# Minibinder mutations at a helical surface of cytochrome c

The target is a cytochrome c from Gammaproteobacteria, possibly a single domain of the full protein. Its binding site is a mostly helical surface that combines nonpolar side chains and glycines with several charged residues.

Target sequence: MKKFTLFVFTLLLSQGVFADAAGEIKYRQGVMEVAGGHMNSLVAILRGRVHINDVKFHAKGIANLATLVPEVFPKGSGDGKTDALPSVWEKPEAFKTAMDRFTDAAANIAGAAESGDMSKIGPAMTALGDSCKGCHEDFRAEHD

Starting minibinder, 66 residues: MMTLDEQYDELVEEFAEKYGIDLENMDPDDDFSAMMLDIQIEMFAEAETDEEKELFVESLRAMTDQ

Computed backbone of the complex, before any changes:
């Protein structure tokens, strides 16, 4: 009787852990897609010289996402279908360095856009893009 | 002293070397740094005054030195 009860309780706890990881992975992927959307919109605005007034919206959008991105990699959220490499959790100092570079670049592009000086957008976007690439090279699996 | 156009051309080459961009076969759609360089080249080409050119020289220098 008591052994059967303990076995059932253990199985229920295991299922809860799998559900949490899948949800974390899906949210992280959604956050990254929104960030990519802002980046693509900024590029389109600059190359097409259309909707220049919307640069601030997209730059601020990236800065807002930067407050969330450090928190979307909880321990255990690498257990499932994710492109995140184990190095995210195995190399926490290197991951924090890459994340700080991103959050600094995100704050900088929001400031550059707020200034109204278009000559500041190029450097800010380049630093932001470098931060994304640098993190992805070490912490994200490449696709075919 | 180099002209602003000469300074800019030198910075284009420095940026391309740093980011591994082949200026003769540049594909801005497949590489974010190539795309940013292409945007900067267009902005400099549209600059009408030396003051605007100086701003974009400093802009590309900042992009290269980061």
């Amino acid at each position: 009787m008591k052994k059967f009860t303990l076995f059932v309780f253990t199985l229920l706890l295991s299922q809860g852990v799998f559900a949490d990881a899948a949800g974390e992975i899906k949210y992280r992927q959604g956050v990254m897609e929104v960030a990519g959307g802002h980046m693509n919109s900024l590029v389109a605005i600059l190359r097409g010289r259309v909707h220049i007034n919307d640069v601030k919206f997209h730059a601020k959008g990236i800065a807002n996402l930067a407050t969330l991105v450090p928190e979307v990699f909880p321990k255990g959220s690498g257990d499932g279908k994710t492109d995140a490499l184990p190095s995210v959790w195995e190399k926490p100092e290197a991951f924090k360095t890459a994340m700080d570079r991103f959050t600094d670049a995100a704050a900088n592009i929001a400031g550059a856009a707020e200034s109204g000086d278009m000559s500041k957008i190029g450097p800010a976007m380049t630093a932001l893009g470098d931060s994304c690439k640098g993190c992805h090279e070490d912490f994200r699996a490449e696709h075919d | 002293m180099m002209t602003l156009d000469e300074q800019y051309d030198e910075l284009v080459e420095e940026f391309a070397e740093k980011y591994g961009i082949d200026l003769e076969n540049m594909d801005p759609d497949d590489d974010f740094s190539a795309m940013m360089l292409d945007i900067q080249i267009e902005m400099f080409a549209e600059a009408e005054t030396d003051e605007e050119k100086e701003l974009f020289v400093e802009s590309l220098r900042a992009m290269t030195d980061q």

One side of the site comprises target Met39, Val43, Leu46, Arg47 and the loop residue Arg49, while the other runs along a helix from Met118 to Asp130. The starting binder lays its second helix across both sides, with its first helix near target Thr126 and Asp130 and its third near Ser119 and Pro123.

All structures here are computed, so every effect on binding is a prediction and not a measurement. Each candidate is compared with the parent sequence, meaning the best design up to that point. Mutated positions always belong to the binder.

## 1. Phe32 to Tyr, Asp38 to Gln, Leu55 to Phe

With these three mutations, the candidate ranks lower than the parent sequence and is dropped. Originally, Phe32 rests against target Met39, Met125 and Gly129, Asp38 forms a salt bridge with target Arg47, and Leu55 grazes target Ser119. The candidate cannot be placed reliably on the target, so its contacts are unknown. A hydroxyl in a nonpolar patch, a lost charge or added bulk could each be responsible.

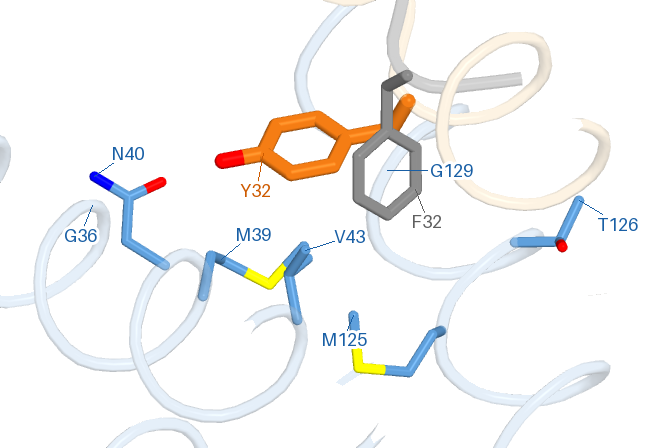
Phe32 to Tyr near target Met39, Met125 and Gly129, with the old side chain gray, the new one orange and target residues blue. In every panel, a dashed line is a polar contact in that particular model; the text follows the consensus of the predictions, so the two can differ.

## 2. Leu55 to Asn

Changing Leu55 to Asn leaves the ranking about the same. Both side chains make only glancing contact with target Ser119 from the third helix. This position appears peripheral enough to accept a polar amide in place of a hydrocarbon. The parent sequence keeps Leu.

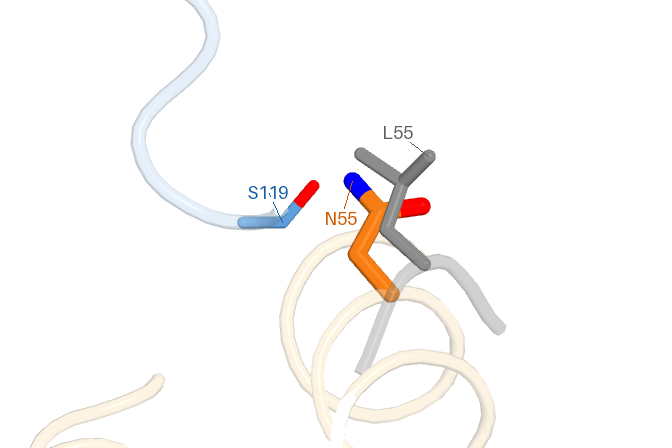
Leu55 to Asn beside target Ser119.

## 3. Tyr19 to Arg

The Tyr19 to Arg candidate ranks far higher and becomes the parent sequence. In the first helix, Tyr19 lies against target Asp130 and hydrogen-bonds to it, whereas Arg forms a salt bridge with the same residue. A guanidinium group offers a carboxylate both hydrogen-bond donors and an opposite charge, which probably explains the large predicted gain.

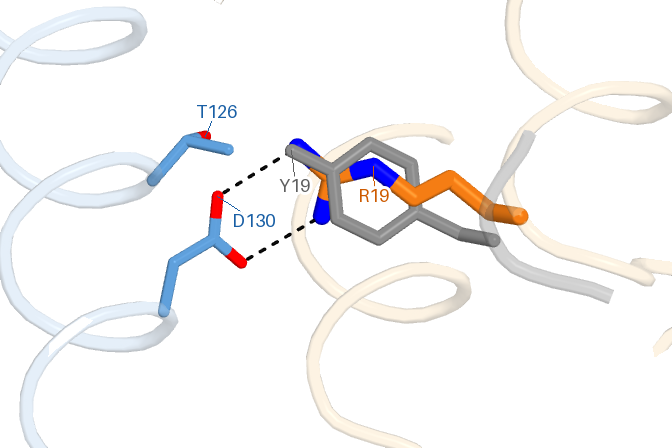
Tyr19 to Arg, shown with target Thr126 and Asp130.

## 4. Asp30 to Lys

Mutating Asp30 to Lys gives a candidate that ranks higher, and Lys is carried forward. Neither residue makes lasting contact with the target from this loop position. Nearby, binder Phe32 trades contact with target Met125 for Thr126. The contacts do not explain the gain, although reversing a charge in this acidic loop might ease repulsion within the binder.

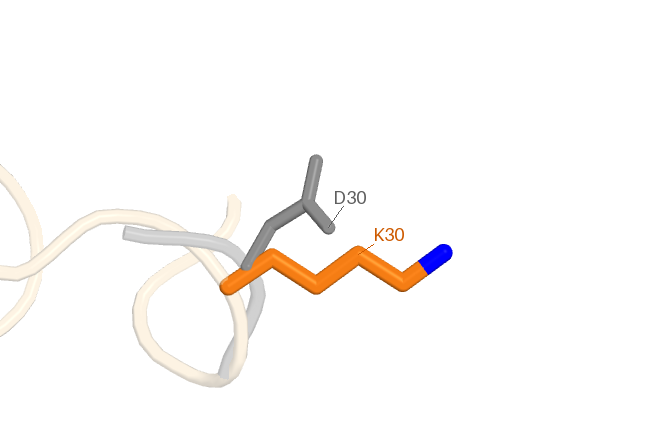
Asp30 to Lys, with no target residue near enough to be drawn.

## 5. Met35 to Glu

With Met35 changed to Glu, the design ranks far lower, and Met stays. Met35 lies against target Val43 and Arg47 from the second helix. Glu keeps only the Val43 contact and forms no salt bridge with the arginine.

Binder Asp29 also loses the salt bridge it makes with target Arg47 in the parent sequence, and Ile39 leaves target Leu46. New contacts from binder Phe15 and a shifted Phe32 do not compensate. The likely cost is placing a carboxylate against a nonpolar surface.

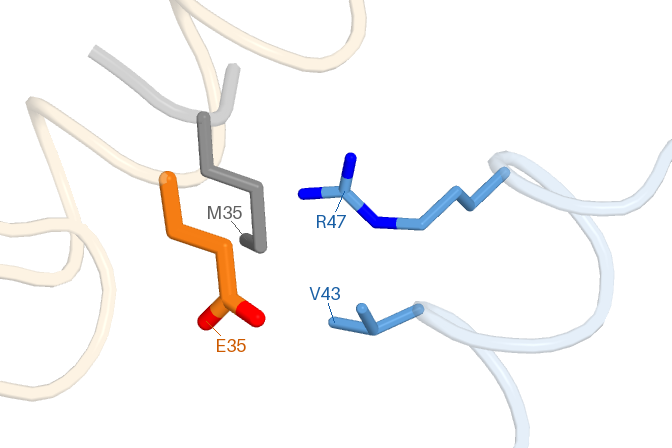
Met35 to Glu next to target Val43 and Arg47.

## 6. Phe56 to Leu

The candidate carrying Phe56 to Leu ranks lower and is set aside. Phe56 reaches from the third helix to target Met118 and Ser119, but the smaller Leu has no persistent target contact. Target Arg47 also exchanges binder Asp29 and Met35 for salt bridges with Asp38 and Glu42. The aromatic ring may supply reach that Leu lacks, or help hold the binder's helices in position.

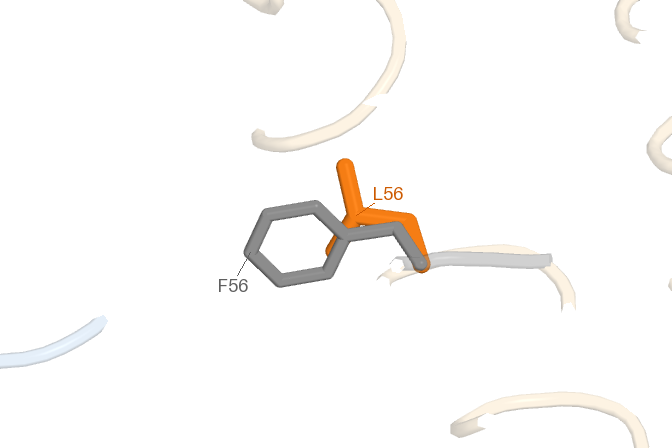
Phe56 to Leu, with the old binder superimposed on the new pose and no target residue close enough to show.

## 7. Glu46 to Asn

Glu46 to Asn ranks about level with the parent sequence, which is retained. Glu46 lies against target Arg49 and forms a salt bridge with it, while Asn only brushes it. The ion pair thus seems to contribute little, perhaps because water competes well for charges at this edge of the site.

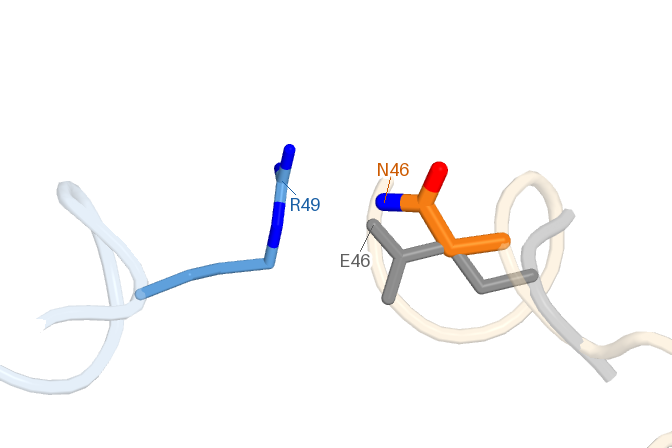
Glu46 to Asn beside target Arg49.

## 8. Asp29 to Gly, Met36 to Ser, Glu46 to Asp

Together, these mutations rank far lower, and none is kept. In the parent sequence, Asp29 pairs with target Arg47, Met36 covers target Gly122, Met125 and Thr126, and Glu46 pairs with target Arg49. No dependable binding pose emerges for the candidate. Losing the Asp29 charge or the nonpolar bulk of Met36 could account for this, but the combination does not separate the effects.

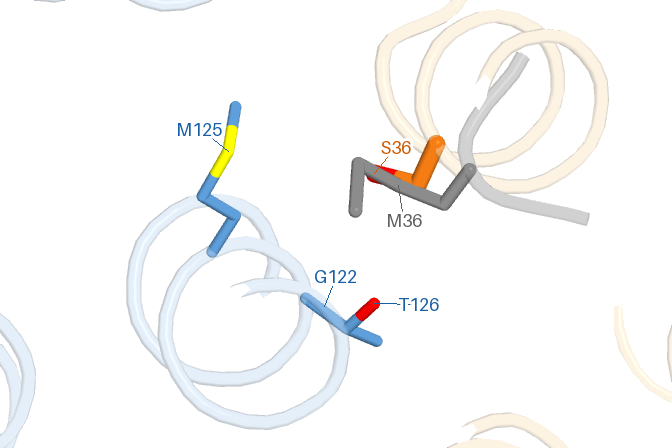
Met36 to Ser, shown with target Gly122, Met125 and Thr126.

## 9. Met36 to Arg

On its own, Met36 to Arg ranks far lower and is discarded. The position of this candidate on the target is likewise uncertain. Met36 covers an uncharged patch where target Gly122, lacking a side chain, leaves room for a close approach beside Met125 and Thr126. Arg has the length but would probably bury a charge there. A need for nonpolar bulk would fit both this result and the Ser-containing candidate.

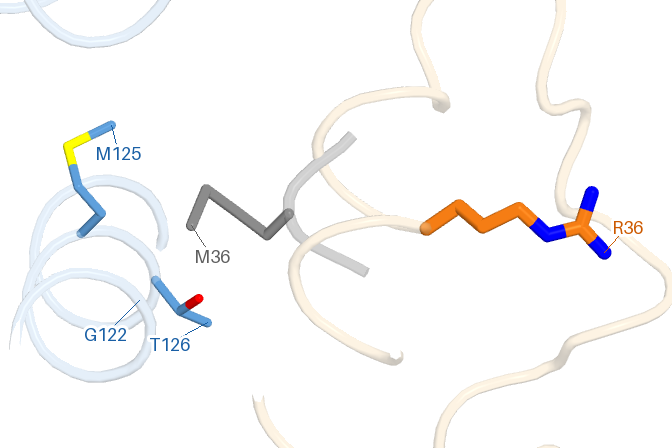
Met36 to Arg near target Gly122, Met125 and Thr126, with the variant superimposed on the earlier design's pose.

## 10. Met43 to Gly, Glu46 to Asp, Ala62 to Gly

This combination ranks higher, and all three mutations enter the parent sequence. Met43 only skims target Leu46, Arg49 and Met118, and Gly retains a faint contact with Arg49. The shorter Asp46 preserves the salt bridge to that arginine, while Gly62 touches target Pro123 more lightly than Ala does.

Elsewhere, binder Phe32 regains target Met125 and Gln66 settles against Pro123. Binder Phe56 loses target Ser119, and Ser59 loses both Pro123 and its hydrogen bond to the Ser119 backbone. Smaller side chains may let the binder seat differently, but no single mutation can be credited.

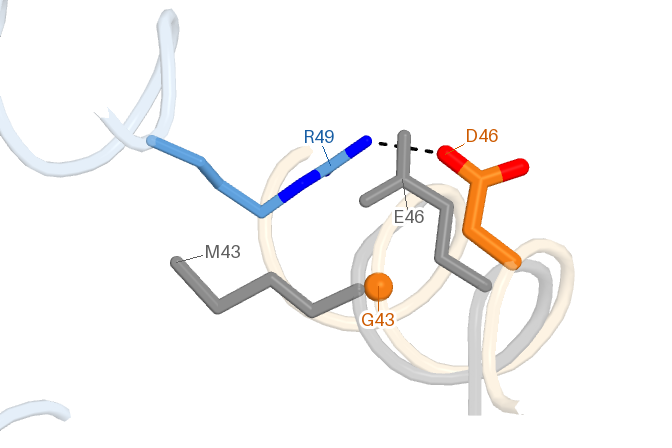
Glu46 to Asp and Met43 to Gly near target Arg49, with the old binder superimposed on the new pose.

## 11. Lys30 to Asp, Asp46 to Glu, Gly62 to Glu

The candidate with these three mutations ranks lower, so the parent sequence stands. Position 30 remains clear of the target, and position 46 keeps its salt bridge with target Arg49. Glu62 adds a salt bridge to target Lys120 and fuller contact with Pro123. Binder Ser59 recovers its hydrogen bond, while Phe32 loses target Thr126. Undoing the favorable Asp30 to Lys mutation may outweigh the additions, although the effect of Glu62 alone is unknown.

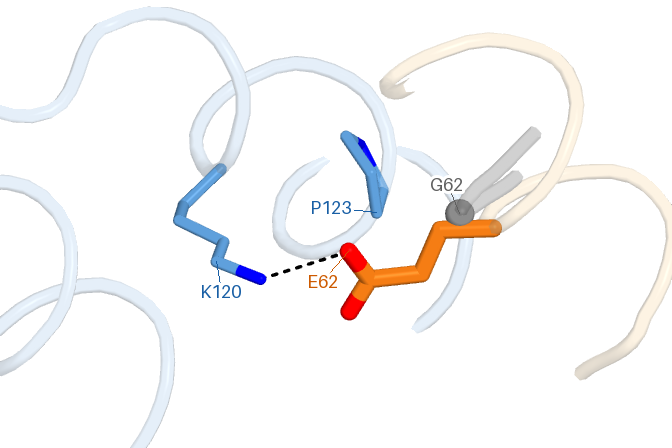
Gly62 to Glu, shown with target Lys120 and Pro123.

## 12. Asp38 to Glu

Lengthening Asp38 to Glu makes no appreciable difference to the ranking, and Asp is kept. In the parent sequence, Asp38 now only grazes target Arg47. Glu reaches it to form a salt bridge, while binder Phe32 loses contact with target Thr126. These changes may cancel, or another acid may offer little to an arginine already paired with binder Asp29.

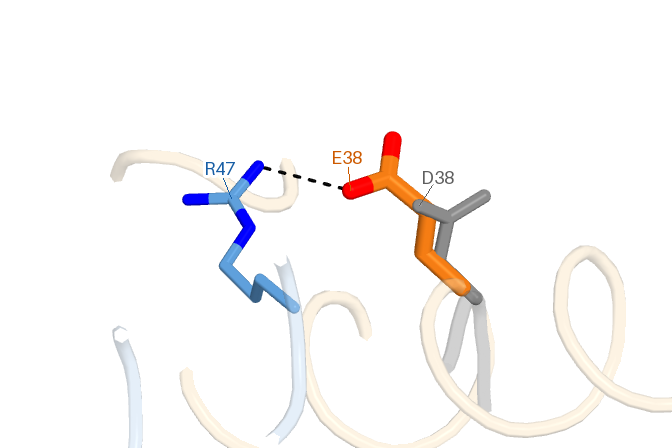
Asp38 to Glu beside target Arg47.

## 13. Phe32 to Pro

After Phe32 is mutated to Pro, the design ranks far lower, and Phe remains. The ring spreads over target Met125, Thr126 and Gly129, whereas Pro makes no sustained contact. Target Arg47 again exchanges binder Asp29 and Met35 for Asp38 and Glu42. The loss of a broad nonpolar face probably drives the result, and proline may also distort the start of the second helix.

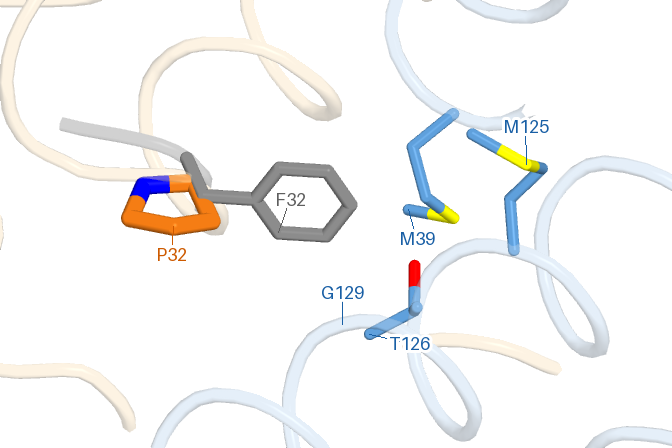
Phe32 to Pro near target Met39, Met125, Thr126 and Gly129.

## 14. Gln40 to Val, Met63 to Leu

This pair of mutations ranks far lower and is not adopted. Gln40 only brushes target Gly122, while Met63 lies across Gly122 and Pro123. The candidate yields no trustworthy model of the complex. Branched Leu may fit this shallow surface less well than flexible Met, but Val, which is less favorable in helices than Gln, could also contribute.

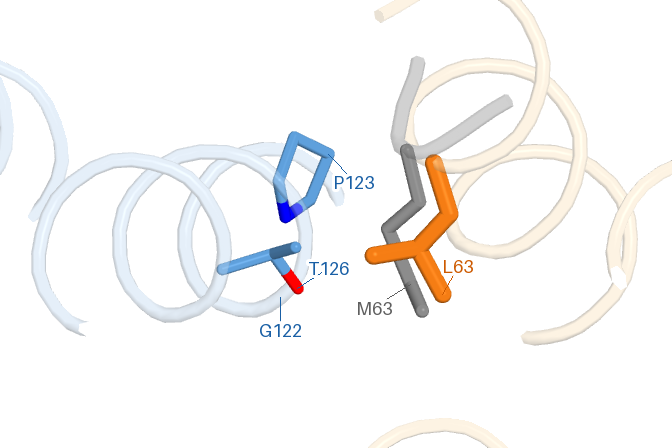
Met63 to Leu, shown with target Gly122, Pro123 and Thr126.

## 15. Tyr8 to Phe, Glu42 to Asn

Combining these two mutations produces a candidate that ranks higher and replaces the parent sequence. Position 8, in the first helix, has no regular target contact as either Tyr or Phe. Glu42 and Asn42 both touch target Arg49 only lightly, although binder Asp46 now lies against that arginine as well as pairing with it. Less crowding of negative charge or better internal packing might help, but neither mutation is tested alone.

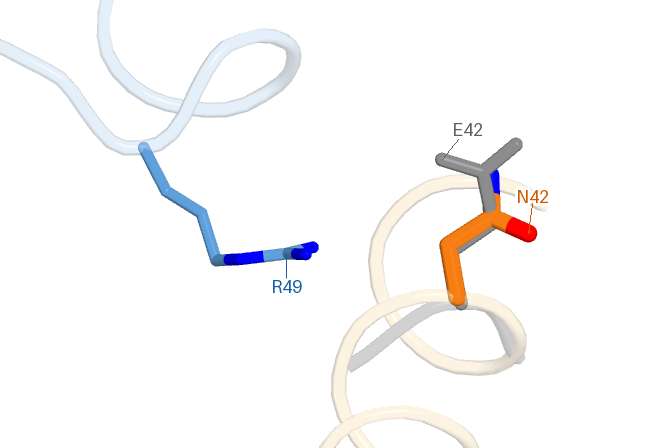
Glu42 to Asn beside target Arg49.

## 16. Ile39 to Val, Ser59 to Asn, Met63 to Leu

With these three mutations, the candidate ranks far lower and leaves the parent sequence in place. Beforehand, Ile39 sits against target Leu46 and Arg47, Ser59 against Ser119, and Met63 against Gly122 and Pro123. Afterward, the binder's placement is too uncertain to assign contacts. Leu63 also appears in candidate 14, which makes it a suspect, though the shorter Val39 or bulkier Asn59 may matter too.

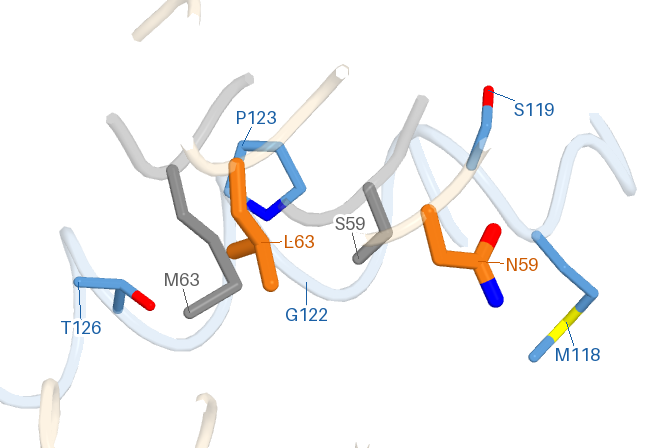
Met63 to Leu and Ser59 to Asn near target Met118, Ser119, Gly122, Pro123 and Thr126.

## Final design and the target's preferences

Candidate 15 is the best design overall. It ranks far higher than the starting binder, and its interface is predicted with confidence. It carries Tyr8 to Phe, Tyr19 to Arg, Asp30 to Lys, Glu42 to Asn, Met43 to Gly, Glu46 to Asp and Ala62 to Gly.

Final sequence: MMTLDEQFDELVEEFAEKRGIDLENMDPDKDFSAMMLDIQINGFADAETDEEKELFVESLRGMTDQ

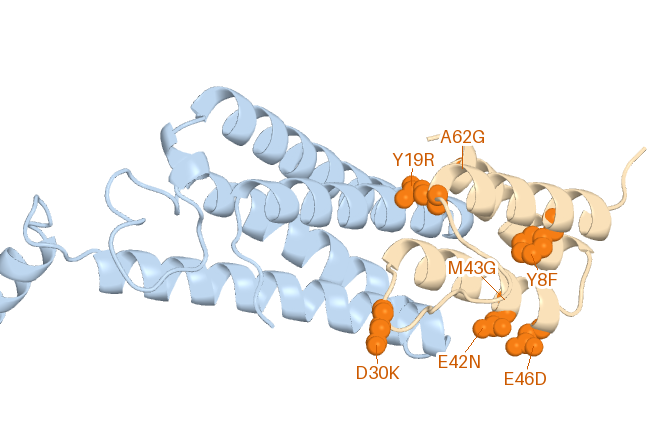
The final complex, with the target pale blue, the binder pale orange and side chains that differ from the start as orange spheres.

The predictions favor a nonpolar center on the binder's second helix. It uses aromatic Phe32 over target Met39, Met125, Thr126 and Gly129, Met35 against Val43 and Arg47, and Met36 over Gly122 and Met125. Binder Ile39, against target Leu46 and Arg47, and Met63, against Gly122 and Pro123, extend this surface, although neither is mutated alone. Phe is also preferred to Leu at binder position 56, despite having no steady target contact in the final model.

Among charged contacts, the clearest predicted benefit comes from binder Arg19 opposite target Asp130. Binder Asp29 pairs with target Arg47, a bridge lost in several lower-ranking candidates but never tested in isolation. Lys is favored over Asp at binder loop position 30, while positions 38, 46 and 55 tolerate the single substitutions tried.

The predictions argue against a charge at binder position 35 or 36, proline at 32 and, less certainly, leucine at 63. Extra salt bridges at the rim do not reliably raise the ranking, so the favored design pairs target Asp130 with arginine and keeps the nonpolar center intact.